Q: The target is a guanylate cyclase from Nostoc, and the site mixes exposed hydrophobic side chains with lysines and backbone polar groups. How does a binder cover the greasy parts while satisfying the polar ones?

The target sequence: MLSPELLAKAFPFHFAFSRNREIVQTGEVLERISPEPLVGKLIEQHFQINRPKILIDFDAISKQPRALFILEFLHNGMQLKGQMMYQPEEEVIFFLGSPWITDTTSLAPLGIKLK

The starting minibinder, 82 residues long: DKLEFALDYIADSIKNATKYAKNKKELKLVLKLLKKQSDNMLSQLEDEDEKEKKKVKKIIIKLFKKSAKKHGVKFDEDDDDN

Predicted complex (target, then binder):
């Protein structure tokens, strides 16, 4: 199992959520750019799944371990692409996303900093 | 520049994984996940010059190998097997 500190640093745009769609953990940068704390909030309050076309549902997402998900951060329109990694012992799903790079000039207004 | 961003992003991720991994098992797992993320990020850059993409990809592979070697873990460049 990967420690929360390692995940926060190595996957700065990740988040994890519980069966109730509650965000329980976030990456360091995702937390920094969010206008409010994400932990304790529901996924659908801050994100939408643009691809694949499935509902924000723990069981539905857990059945797609090989799919690459494209999520949109509703606050600023930033799209994140990554896998959904189901961890049954903790009953959480980790979205190991990274910014979907379409144009680096669009990333600057989003306040994305690597350091 | 999209390639520069991808390289910087992936390099920082590898650096942090190397720094914060508590043991060889954790480092091996996180490097495997970062390799998948790296491949995904580079695949998004289809309109970039192929020569420059190859250079960036080689730099990234060297960074993965450096991290793995420093901590005595095996890094598999080709992770197509499940």
């Amino acid at each position: 199992m990967l420690s929360p500190e390692l995940l926060a640093k190595a996957f700065p745009f990740h988040f994890a959520f519980s069966r109730n769609r509650e965000i329980v953990q976030t990456g360091e940068v995702l937390e920094r750019i969010s206008p409010e704390p994400l932990v304790g909030k529901l996924i659908e309050q801050h994100f939408q799944i643009n691809r694949p076309k499935i509902l924000i549902d723990f069981d539905a997402i857990s059945k797609q371990p090989r799919a690459l998900f494209i999520l949109e951060f509703l606050h600023n329109g930033m799209q994140l692409k990554g896998q959904m990694m189901y961890q049954p012992e903790e009953e959480v799903i980790f979205f190991l996303g990274s910014p979907w790079i379409t144009d680096t000039t669009s990333l600057a207004p989003l306040g994305i900093k690597l350091k | 520049d999209k390639l520069e961003f991808a390289l910087d992003y992936i390099a920082d991720s590898i650096k942090n994984a190397t720094k914060y991994a508590k043991n060889k098992k954790e480092l091996k797992l996180v490097l495997k996940l970062l390799k998948k993320q790296s491949d995904n990020m580079l695949s998004q850059l289809e309109d970039e010059d192929e020569k420059e993409k190859k250079k960036v990809k080689k730099i990234i592979i060297k960074l993965f190998k450096k991290s793995a070697k420093k901590h005595g873990v095996k890094f598999d460049e080709d992770d197509d097997d499940n």

A: It lays its first two helices across the site, offering both nonpolar and polar side chains. Every structure here, and every gain, loss or lack of change, is computed rather than measured. Each candidate is built from and compared with the best design so far, the template.

Q: What does Q37K in helix 2 do?

A: It gives a predicted loss. Binder Gln37 rests against target Phe11 and Ser98. Lysine hydrogen-bonds to the target's Ser98 and the backbone of Lys81 and Leu96, but leaves Phe11, while binder Lys2 loses target Thr104. New hydrogen bonds do not guarantee a better design.

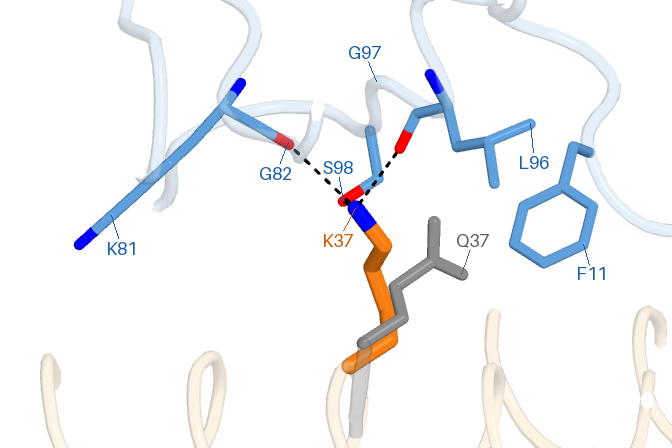
Q37K, with the old side chain gray, the new one orange and target residues blue, including Phe11, Lys81, Leu96 and Ser98. These views use one predicted model apiece and draw its polar contacts as dashes; only those that persist from model to model count as bonds in the text.

Q: And S13N in helix 1?

A: The predicted effect is neutral. A hydrogen bond to the backbone of target Ala10 gives way to packing against that residue, apparently an even trade.

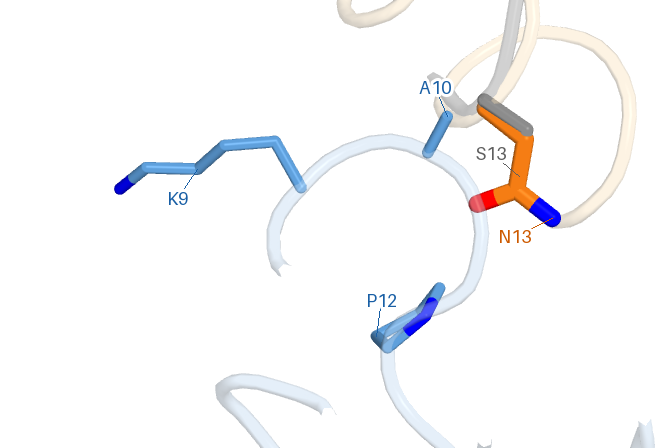
S13N beside target Lys9, Ala10 and Pro12.

Q: What about reversing a charge with D12R?

A: The prediction hardly moves. Binder Asp12 only grazes target Leu114 and Lys115, and arginine finds no lasting partner.

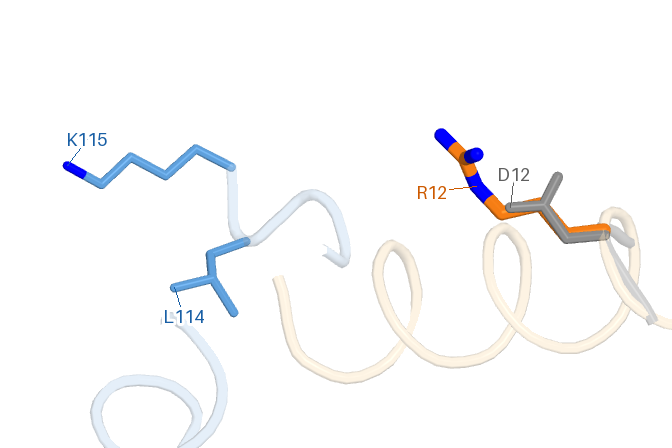
D12R near target Leu114 and Lys115.

Q: How does Q44E in helix 2 fare?

A: No clear change is predicted. Binder Gln44 lies against target Trp100 and hydrogen-bonds to the Ile101 backbone. Glutamate exchanges that bond for one to Trp100 and a salt bridge with target Lys81.

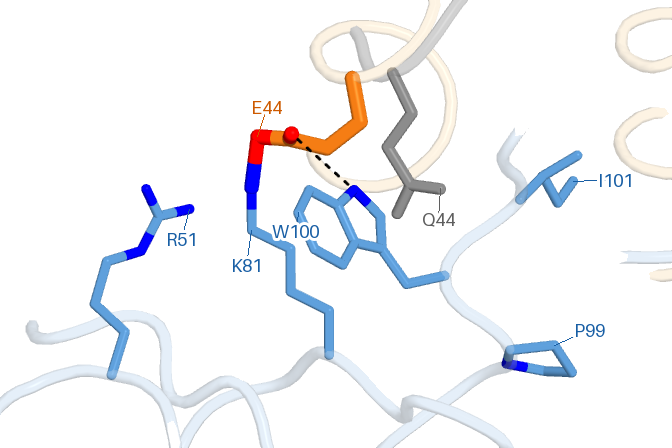
Q44E with target Lys81, Trp100 and Ile101.

Q: And D12K?

A: This swap is neutral in the prediction. Lysine merely brushes target Leu114, so charge at this fringe position seems unimportant.

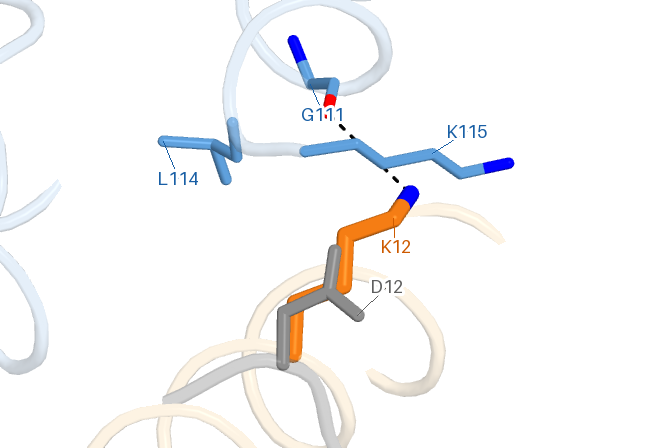
D12K near target Gly111, Leu114 and Lys115.

Q: What happens with Q44D?

A: It brings a predicted gain and becomes the template. Binder Asp44 gives up the backbone bond to target Ile101, forms a salt bridge with Lys81 and hydrogen-bonds to Trp100, packing against both. Glutamate makes the same contacts, so they alone cannot explain the gain. Perhaps the shorter side chain loses less freedom when pairing with the lysine.

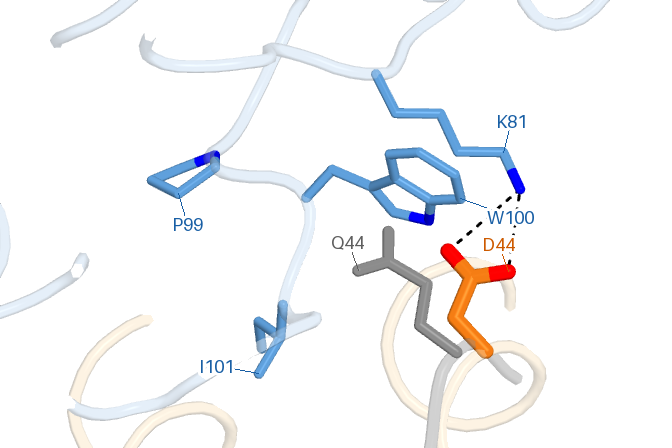
Q44D with target Lys81, Trp100 and Ile101.

Q: What does K36S do?

A: Predicted binding stays level. Either side chain only skims target Gln83, and binder Val30 loses target Leu2 without evident cost.

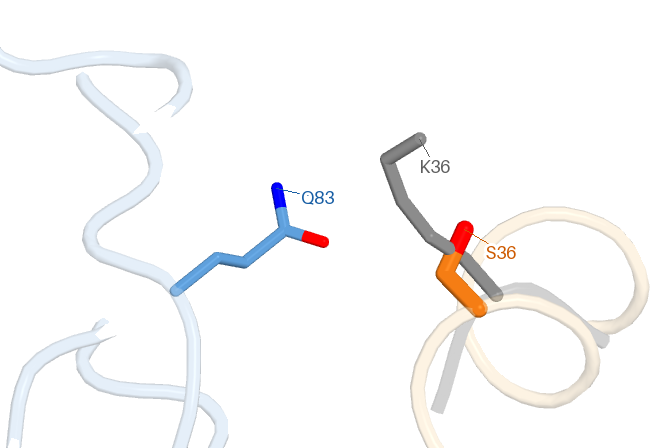
K36S beside target Gln83.

Q: Suppose D12N, K22V, Q37N and M41F come together?

A: The predicted loss is large. Binder Asn37 hydrogen-bonds to target Ser98 but lacks glutamine's packing against Phe11 and Ser98. Binder Phe41 keeps methionine's contact with target Ile101 and adds Ser98, while binder positions 12 and 22 hold nothing. Lost packing or added bulk could be responsible, but no swap is isolated.

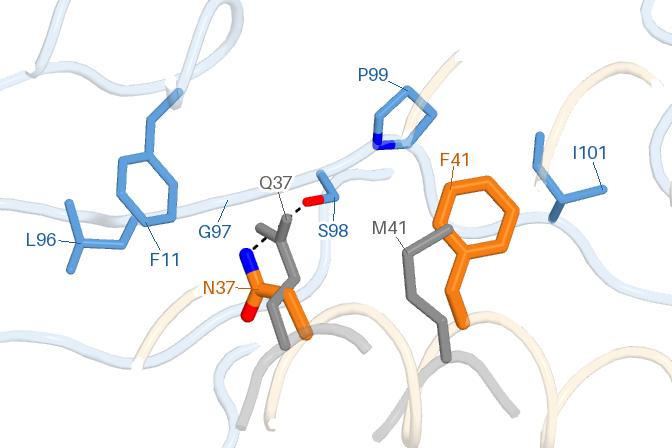
Q37N and M41F with target Phe11, Ser98 and Ile101.

Q: And F5M, K22M, L29M and D44E?

A: The predicted effect is strongly negative, with no reliable bound arrangement to inspect. In the template, binder Phe5 covers target Pro99, Ile101 and Leu107, binder Leu29 meets target Leu2, and binder Asp44 pairs with target Lys81. Disturbing these together may be too much.

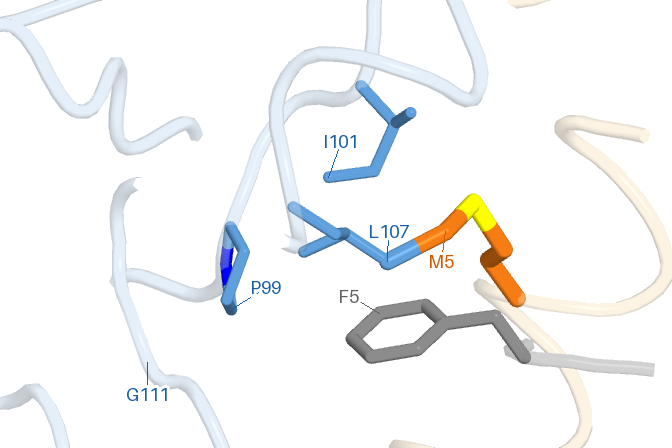
F5M with target Pro99, Ile101 and Leu107.

Q: How about A21Y, E26D, L34K and Q37L?

A: This candidate is predicted to bind far more weakly, and its placement is uncertain. Binder Leu34 and Gln37 both touch target Phe11 in the template, and binder Glu26 bonds to the backbone of target Ser3. Putting a charge in place of the leucine is one plausible cost among several.

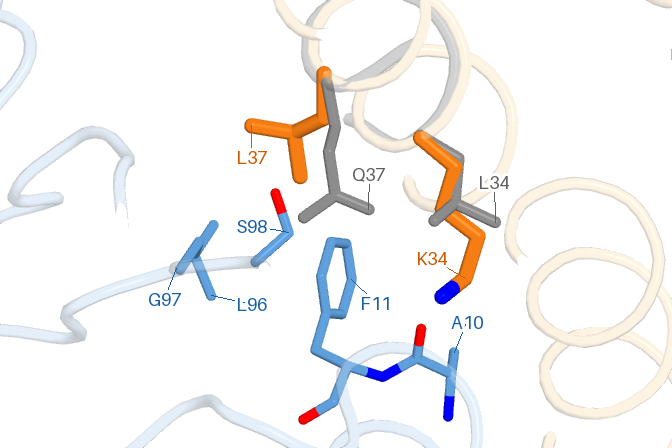
Q37L and L34K laid onto the template's pose, near target Phe11, Leu96 and Ser98.

Q: What of H71N in helix 3?

A: It makes no appreciable predicted difference. Neither side chain has a steady hold on the target.

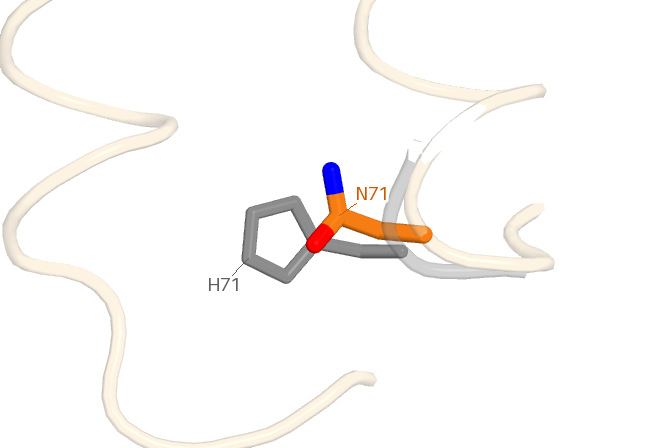
H71N, with no target residue close enough to draw.

Q: And D1N, K22I, L29M and M41A?

A: A large predicted loss follows. Binder Ala41 touches target Trp100 instead of Ile101, and binder Phe5 loses target Pro99. Binder Met29 keeps leucine's contact with target Leu2, and the other new residues engage nothing. Thinner hydrophobic cover may be the cause, though the swaps cannot be separated.

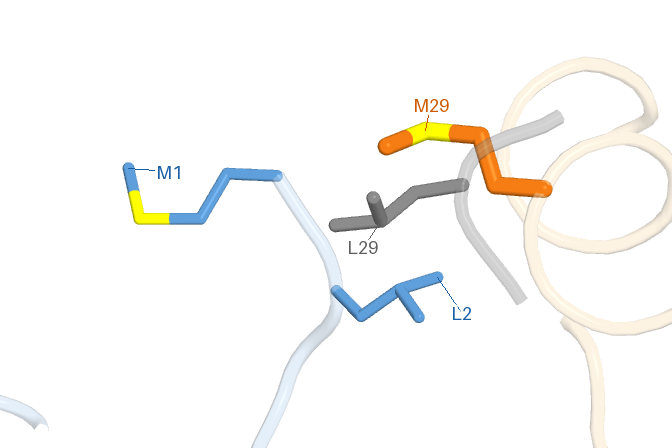
L29M beside target Met1 and Leu2.

Q: What does K22T do alone?

A: The predicted effect is neutral. This binder loop position has no stable target contact before or after. Elsewhere, binder Lys2 gains backbone bonds to target Asp103 and Thr105, while binder Gln37 slips off target Phe11.

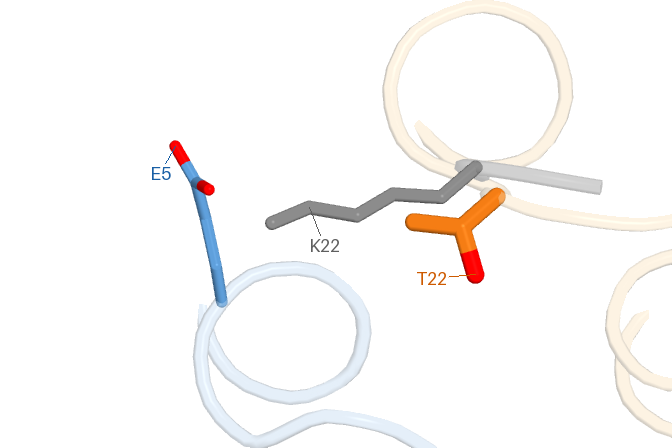
K22T near target Glu5.

Q: How do K2I, S13D, K25I and E26K fare?

A: They produce a large predicted loss and no trustworthy complex. In the template, binder Lys2, Ser13 and Glu26 hydrogen-bond to the target backbone at Thr102, Ala10 and Ser3, respectively. The swaps may disrupt those bonds, but their individual shares are unknown.

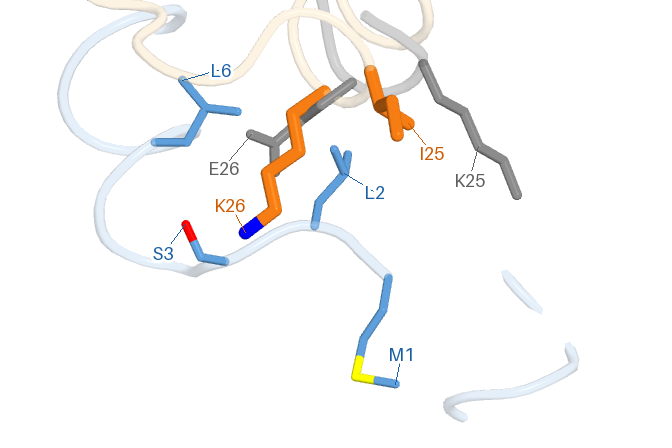
E26K and K25I with target Leu2, Ser3 and Leu6.

Q: What about K2I, F5L, Y9I and D12V?

A: Binding is predicted to be much weaker. Replacing binder Tyr9 forfeits target Pro12, Phe13 and Ser98, and replacing binder Phe5 forfeits its contact with target Pro99. Binder Ile2 lacks the bond to target Thr102, though binder Val12 now rests against target Leu114. Aliphatic side chains probably cannot span this surface as the rings do, although the swaps are confounded.

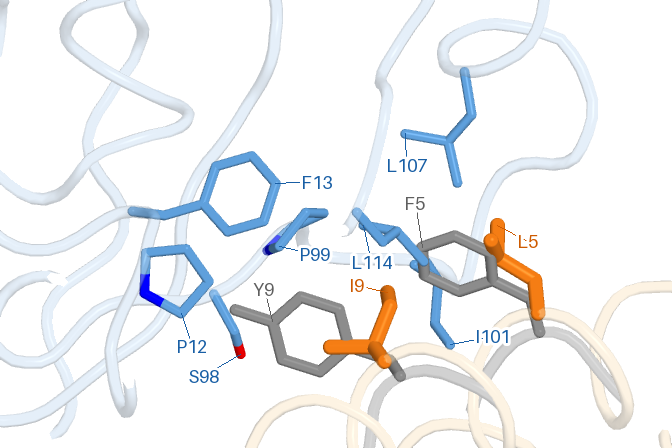
Y9I and F5L with target Pro12, Phe13, Pro99, Ile101 and Leu107.

Q: And S13N, Q37K, N40Q and D78K?

A: This candidate is predicted to bind more tightly and becomes the template. Binder Lys37 hydrogen-bonds to target Ser98 and the backbone of Lys81 and Leu96, this time retaining Phe11. Binder Gln40 keeps target Leu68 and also reaches Lys81. Binder Asn13 trades its bond to target Ala10 for packing, and binder Lys78 has no steady partner. Elsewhere, binder Val30 loses target Phe11, and binder Asp44 its hydrogen bond to target Trp100.

On the starting design, Q37K alone is a predicted loss and S13N is neutral. Lysine's amine suits backbone carbonyls, but its value may depend on neighbours such as binder Gln40 and Asp44. No single swap can take the credit.

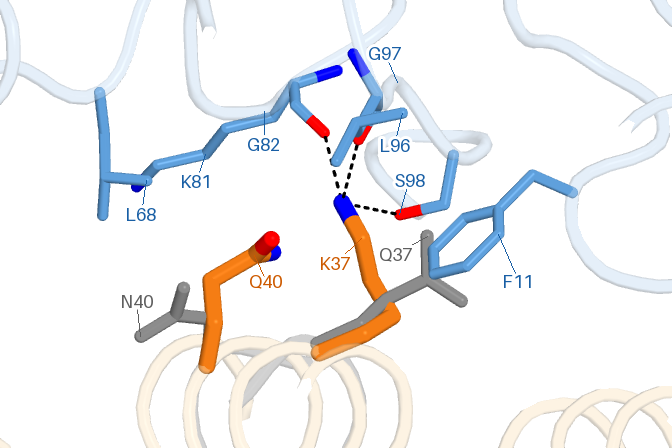
Q37K and N40Q with target Phe11, Leu68, Lys81, Leu96 and Ser98.

Q: What happens with F5M, N13F, N16D and L34W?

A: The predicted effect is sharply negative, and the binder cannot be placed with confidence. All four positions touch the target in the template: binder Phe5 covers the patch around target Pro99, while binder Asn13, Asn16 and Leu34 meet target Ala10, Lys9 and Phe11, respectively. Crowding by the new rings is possible but unproven.

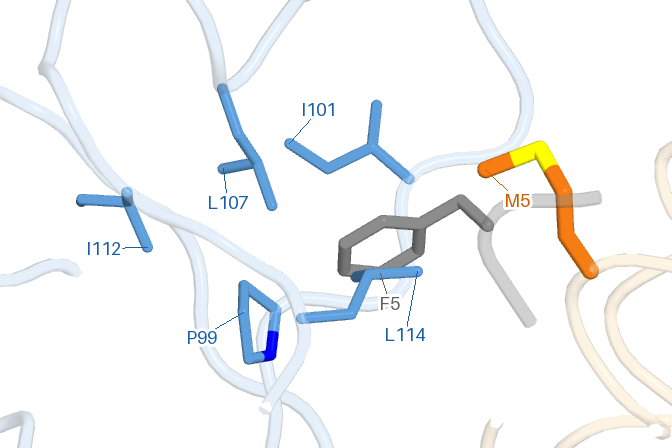
F5M with target Pro99, Ile101, Leu107 and Leu114.

Q: And E26Y?

A: This swap alone causes a large predicted loss, leaving no dependable bound structure. Binder Glu26 lies against target Leu2 and Leu6 and hydrogen-bonds to both the backbone and side chain of Ser3. A carboxylate suits such a spot at the start of a target helix, and a bulky neutral ring probably cannot substitute.

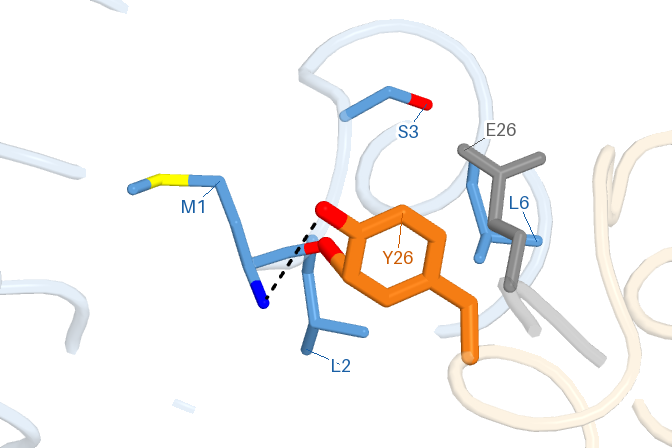
E26Y with target Leu2, Ser3 and Leu6.

Q: Which design comes out best overall?

A: The one carrying S13N, Q37K, N40Q, Q44D and D78K. It shows a large predicted gain over the start, with a confidently modelled interface.

Its sequence: DKLEFALDYIADNIKNATKYAKNKKELKLVLKLLKKKSDQMLSDLEDEDEKEKKKVKKIIIKLFKKSAKKHGVKFDEKDDDN

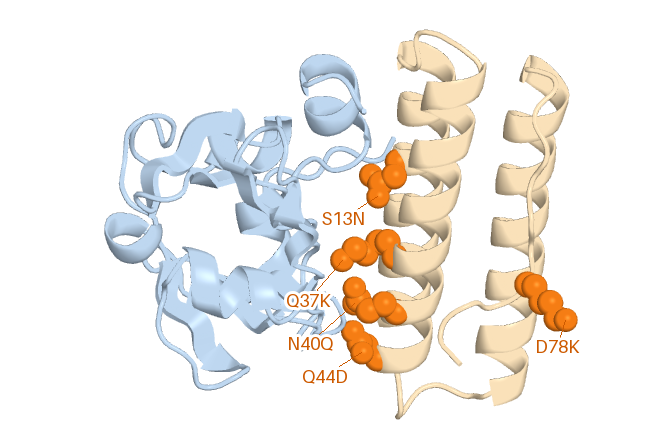
The final complex, with the target pale blue, the binder pale orange and side chains that differ from the start as orange spheres.

Q: So what does this target want from a binder?

A: The predictions favor a hydrophobic middle flanked by well-fitted acids. Single swaps support binder Glu26 at target Ser3 and binder Asp44, rather than glutamate, at target Lys81. Combined swaps suggest keeping the binder's aromatic Phe5 and Tyr9 around target Pro99, its Leu34 on target Phe11, and its Met41. Binder Tyr20 and Leu33 also supply packing but are never varied. Binder Lys37, bonding to the target's strands, is favored only in a design that also has Gln40 and Asp44, among other changes.

The predictions argue against tyrosine at binder position 26 and against combinations that shrink the aromatics or put charge or bulk at position 34. Single swaps at peripheral binder positions 12, 22, 36 and 71 offer no predicted benefit.